A tyrosine near the start of a helix, with another tyrosine beside it, marked the binding site on the BON domain-containing protein from Planctomycetales. The binder was a helical miniprotein of 82 residues. Structures and the effects of mutations alike were inferred from computed predictions, not measured.

Target sequence: MPSSATLDQVQAHFRRSSYPQMAAYVADVDNGVVTLAGEAPTYYAKQVVQTIAARCPGVAHVANAVEVRSWR

Starting binder sequence: MLSREEKRRLRRLAEKALEELIRKYASESEELAEEVAIIEISMEGVLAEAYEIGDEEEGRRMLEDFFRDAEEHLAELRAALQ

Structure prediction before any mutation:
Amino acid sequence: MPSSATLDQVQAHFRRSSYPQMAAYVADVDNGVVTLAGEAPTYYAKQVVQTIAARCPGVAHVANAVEVRSWR
Amino acid sequence: MLSREEKRRLRRLAEKALEELIRKYASESEELAEEVAIIEISMEGVLAEAYEIGDEEEGRRMLEDFFRDAEEHLAELRAALQ
Repeated sequence: MPSSATLDQVQAHFRRSSYPQMAAYVADVDNGVVTLAGEAPTYYAKQVVQTIAARCPGVAHVANAVEVRSWR
Repeated sequence: MLSREEKRRLRRLAEKALEELIRKYASESEELAEEVAIIEISMEGVLAEAYEIGDEEEGRRMLEDFFRDAEEHLAELRAALQ
């Protein structure tokens, strides 16, 4: 396995995607674990940000703490 | 929670909705096809959460909401490519 992804690498990965603004959800990257946080307007956005982060080389796990504001 | 049959029904609903998005969008451009692939992967996350909820009707609603939002994004992306 390649080295663990850094914060900068994960953010660059988002900027190359169809969702560059979702880089704002990246709260922390440590030992290949990406923590996502913040508030999303839809459940779609919460799930997509997790998918994009998980596809970044060097990411082993995504801890998705994003809250969906009023989807319930 | 959900029975095996209930899980199969939810998955079939998701796969049918995905097939429609592939047909409508994925053949139009490489960018749209890539986006549909992201939606396909994200669908698995939605199914996992629906299975954990343990209520088929709620899971069905989650999937319907997900795919409605997904198509809105695809339509916006298609318009931006023109």

That tyrosine, Tyr44, lay against Phe66, Asp69, Ala70 and His73 of the binder's third helix. The binder's second helix ran past target Tyr43, Gln47, Thr51 and Arg55, and reached a loop carrying Ser18 and Tyr19. Each design was made from, and compared with, the best so far, termed the parent sequence.

Mutating binder aspartate 69 to glutamate left the modelled interface about the same. The longer side chain still rested on target Thr42 and Tyr44 and added a hydrogen bond to Thr42, but without evident benefit, and it was not kept.

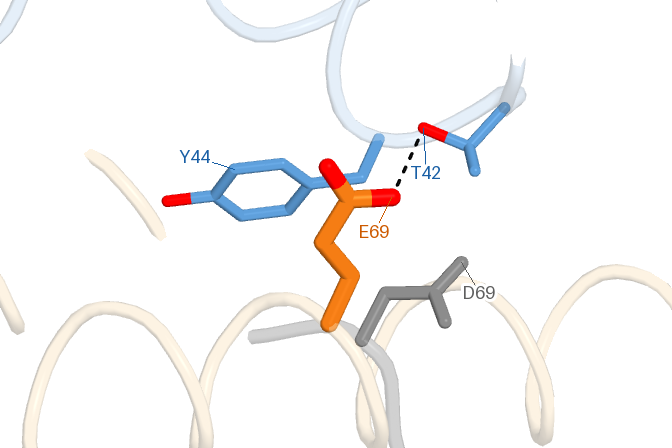
Aspartate 69 (gray) to glutamate (orange), with target Thr42 and Tyr44 in blue. Dashes in these pictures mark polar contacts in a single prediction; some don't hold up in repeat predictions, and the text doesn't count them.

Changing binder isoleucine 41 to valine made little difference to predicted binding. Valine retained target Thr51 but no longer reached Arg55, while binder Asp65 gained a salt bridge to target Arg72. Loss and gain may have cancelled, and the parent sequence stood.

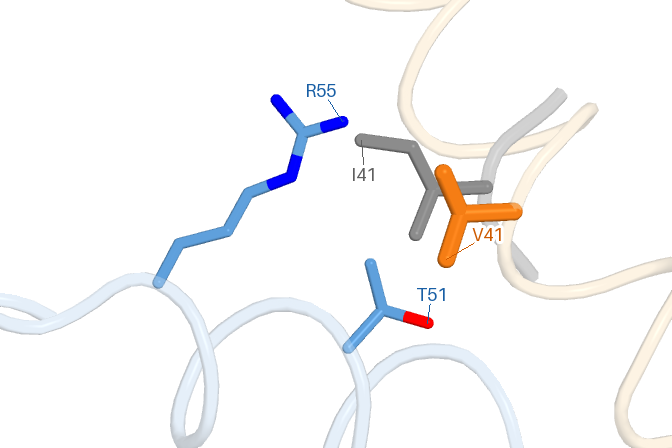
Isoleucine 41 to valine, with target Thr51 and Arg55.

With its serine 42 mutated to glutamine, the binder was predicted to bind more weakly. Serine had sat against target Gln47 and hydrogen-bonded to Thr51, whereas the variant could not be placed reliably. Glutamine can also form hydrogen bonds, but was probably too long for this space.

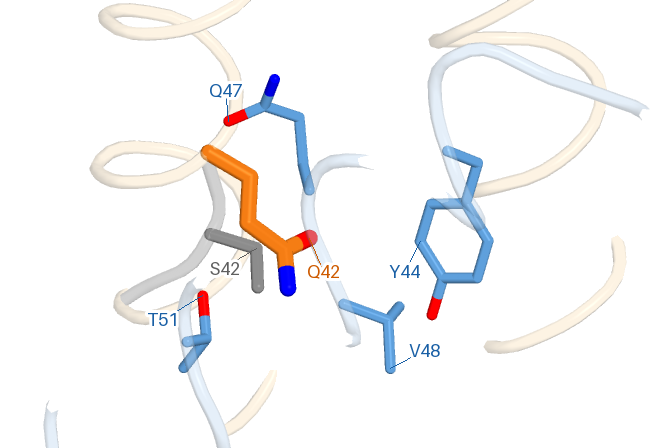
Serine 42 to glutamine, with target Tyr44, Gln47, Val48 and Thr51.

The mutation of binder leucine 77 to arginine improved the modelled interface. Leucine, late in the third helix, had made no consistent contact, while arginine reached target Ser18. A long side chain with a polar tip plausibly suited this loop better. The design became the parent sequence.

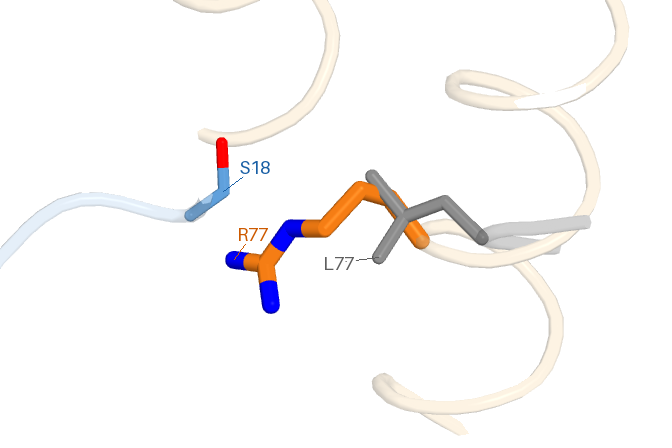
Leucine 77 to arginine, with target Ser18.

When binder serine 42 was changed to leucine, the modelled interface deteriorated sharply. In the parent sequence, serine fitted against target Gln47 and Val48 and hydrogen-bonded to Thr51. Leucine gave no dependable arrangement of the complex, presumably because it added bulk and removed the hydroxyl where the helices met closely.

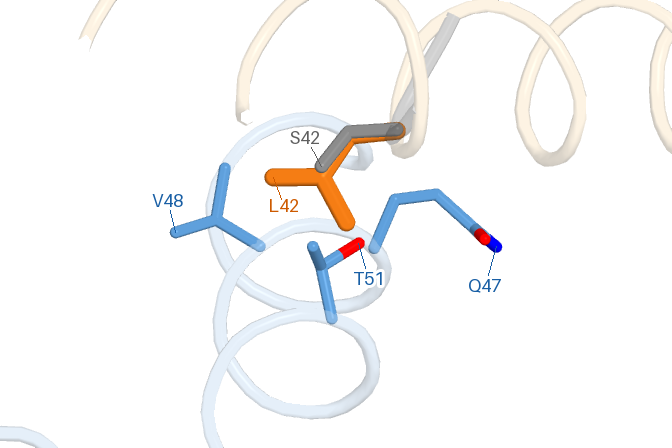
Serine 42 to leucine, overlaid on the earlier design's pose, with target Gln47, Val48 and Thr51.

Mutating binder alanine 26 to glycine greatly weakened predicted binding. This first-helix residue had no persistent contact with the target, so contacts did not explain why the variant's placement became uncertain. Glycine favors helices much less than alanine and may have destabilized the binder's fold.

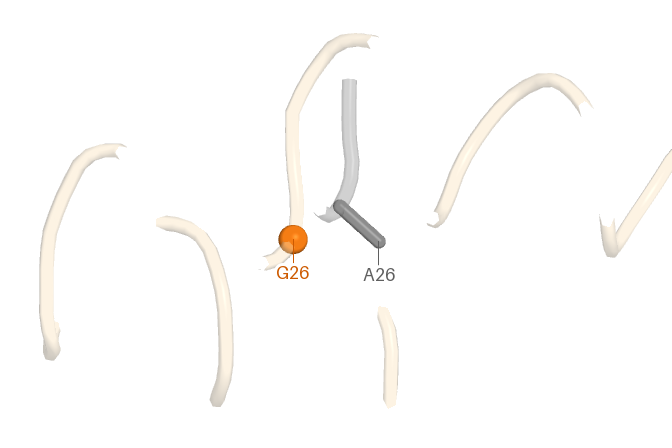
Alanine 26 to glycine, with no target residue near enough to be drawn.

The design that changed binder alanine 70 to leucine was predicted to bind far more weakly. Alanine had lain directly on target Tyr44, and with leucine no convincing complex emerged. The aromatic ring probably left too little room for a branched side chain.

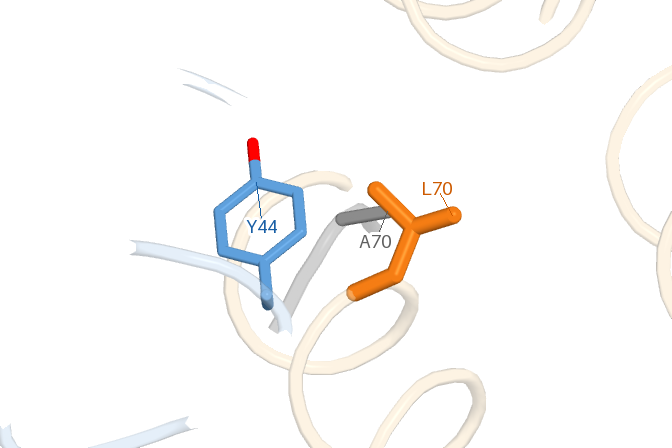
Alanine 70 to leucine, with target Tyr44.

Changing binder isoleucine 39 to proline caused a large deterioration of the modelled interface. Isoleucine had only grazed target Tyr44, yet the variant had no well-defined position. Proline lacks the backbone amide hydrogen a helix needs, so it may have distorted the second helix as well as removing isoleucine's hydrophobic support.

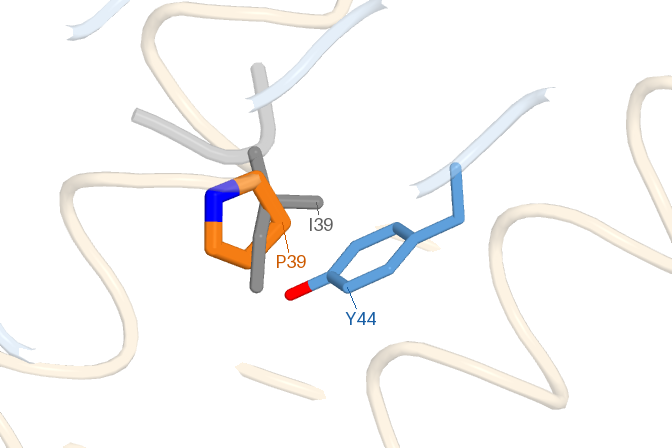
Isoleucine 39 to proline, with target Tyr44.

After binder glutamate 49 was mutated to tryptophan, predicted binding was much weaker. Glutamate had leaned on target Tyr43 and formed a salt bridge with Lys46, while the variant's binding geometry was unresolved. Either the lost charge or the bulky ring could have been responsible.

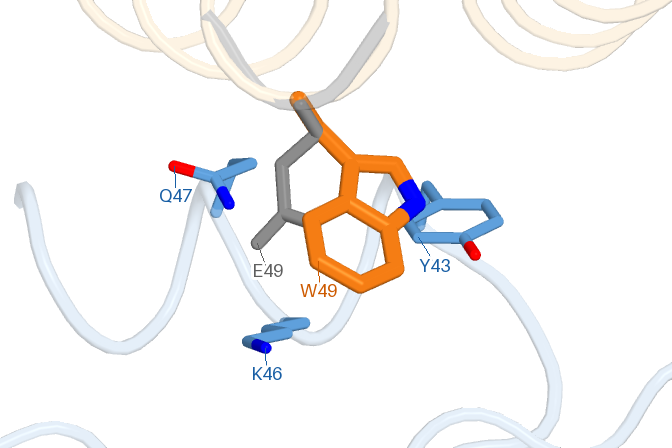
Glutamate 49 to tryptophan, overlaid on the earlier design's pose, with target Tyr43, Lys46 and Gln47.

On mutation of binder isoleucine 39 to glutamate, the modelled interface deteriorated. In place of a glancing contact, glutamate pressed against target Tyr44 and hydrogen-bonded to it and Tyr19, and binder Ile38 met target Ile52. These gains did not account for the outcome. As with proline, isoleucine's hydrophobic bulk may have been missed, and partly burying a charge can cost more than hydrogen bonds repay.

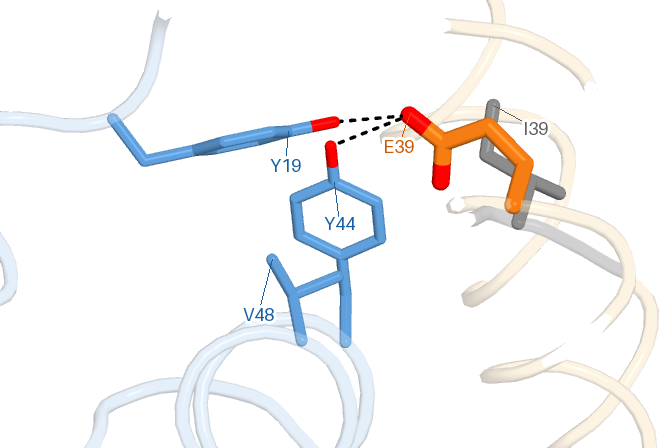
Isoleucine 39 to glutamate, with target Tyr19, Tyr44 and Val48.

Binder serine 42 to glutamine, now tried in the parent sequence carrying Arg77, gave far weaker predicted binding. Serine's fit against target Gln47 and Val48 and its hydrogen bond to Thr51 gave way to an uncertain placement. Together with leucine, this suggested a size limit at the position.

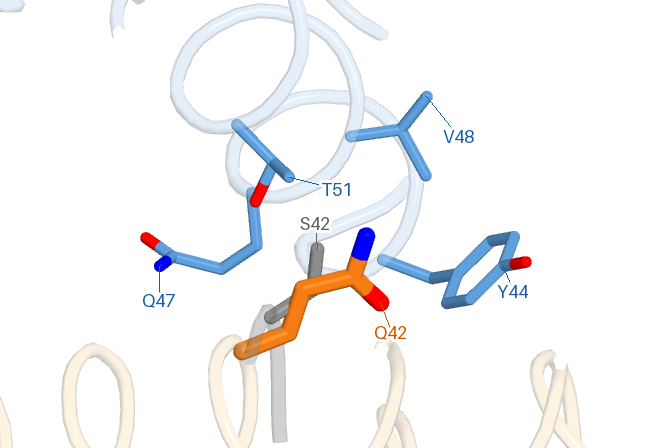
Serine 42 to glutamine, shown beside target Tyr44, Gln47, Val48 and Thr51.

Mutating binder methionine 62 to tryptophan weakened predicted binding. Methionine had rested on target Tyr43, and tryptophan kept that contact while also reaching target Trp71. The contacts did not explain the decline, though the rigid ring may have fitted less easily than flexible methionine.

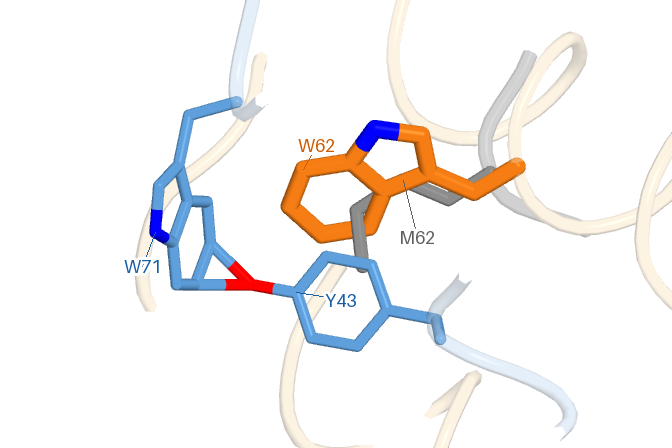
Methionine 62 to tryptophan, with target Tyr43 and Trp71.

With its alanine 37 changed to glutamate, the binder was predicted to bind more tightly. Alanine, in the second helix, had no regular partner on the target, but glutamate formed a salt bridge with target Arg55. It apparently supplied a complementary charge without crowding the site, and was carried forward alongside binder Arg77.

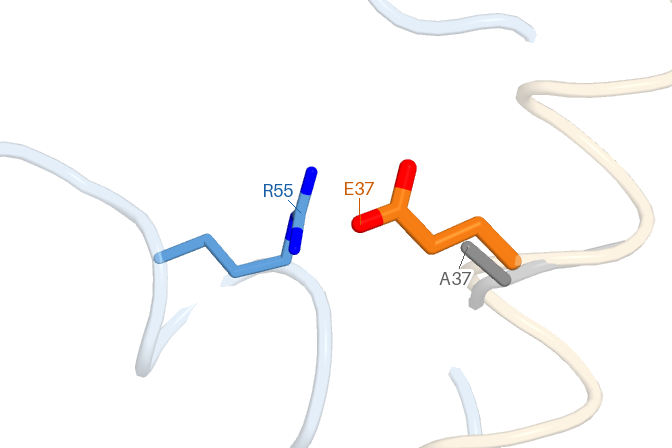
Alanine 37 to glutamate, with target Arg55.

Binder aspartate 69 to glutamate, repeated in this new parent sequence, improved the modelled interface. Aspartate here touched only target Tyr44, whereas glutamate also lay against Thr42 and hydrogen-bonded to it. Elsewhere, binder Ile38 met target Thr51, binder Glu49 met target Tyr43, and binder His73 hydrogen-bonded to target Ser18. The extra length may have mattered more now that aspartate no longer reached Thr42. The mutation was kept.

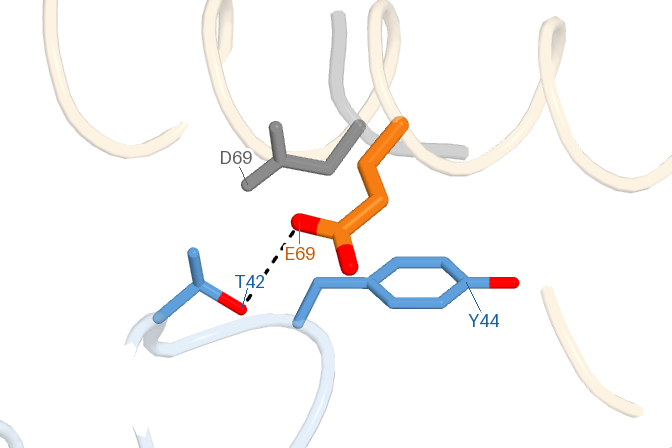
Aspartate 69 to glutamate, with target Thr42 and Tyr44.

Changing binder valine 46 to leucine tightened predicted binding. Valine had contacted target Gln47, while leucine settled on Tyr43 instead, and binder Glu49 came to rest against target Lys46. The aromatic ring was probably a better partner for a hydrophobic side chain than the polar glutamine. This design became the parent sequence.

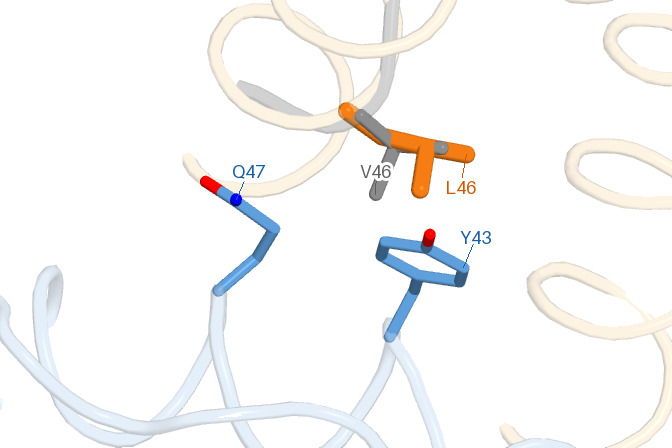
Valine 46 to leucine, with target Tyr43 and Gln47.

When binder isoleucine 38 was mutated to methionine, the modelled interface deteriorated severely. Isoleucine had touched only target Thr51; methionine added Ile52 and Arg55, and binder Ile41 also reached Arg55. However, binder Glu49 lost its packing against target Lys46, and binder His73 lost both its packing and its hydrogen bond with target Ser18. The longer side chain may have shifted the binder, gaining local contacts at the expense of distant ones.

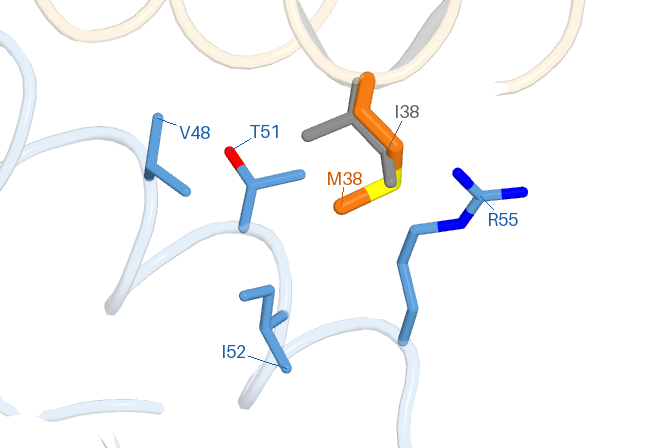
Isoleucine 38 to methionine, with target Val48, Thr51, Ile52 and Arg55.

The best design overall combined leucine 77 to arginine, alanine 37 to glutamate, aspartate 69 to glutamate and valine 46 to leucine. Its interface was modelled with confidence, and it was predicted to bind far more tightly than the starting binder.

Final binder sequence: MLSREEKRRLRRLAEKALEELIRKYASESEELAEEVEIIEISMEGLLAEAYEIGDEEEGRRMLEDFFREAEEHLAERRAALQ

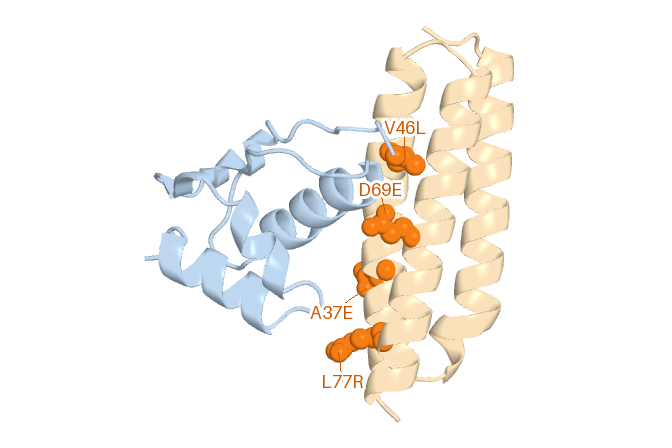
The final complex, with the target in pale blue, the binder in pale orange and the mutated side chains as orange spheres.

The predictions favored a binder with small residues where its helices met the target closely: Ser42 against target Gln47, Val48 and Thr51, and Ala70 against target Tyr44. Hydrophobic side chains surrounded these, with binder Leu46 and Met62 on target Tyr43, Phe66 on target Tyr44, and Ile38 and Ile41 on target Thr51, although valine was tolerated at position 41. Long polar side chains were preferred farther out. Binder Glu37 and Glu49 paired with target Arg55 and Lys46 respectively, binder Glu69 reached target Thr42, and binder Glu35, His73 and Arg77 engaged the target loop carrying Ser18 and Tyr19.

The predictions disfavored larger residues at binder positions 42 and 70, tryptophan at 49 or 62, methionine at 38, glutamate or proline at 39, and glycine at 26. Extra contacts alone were an unreliable guide, since several designs gained them and were still predicted to bind more weakly.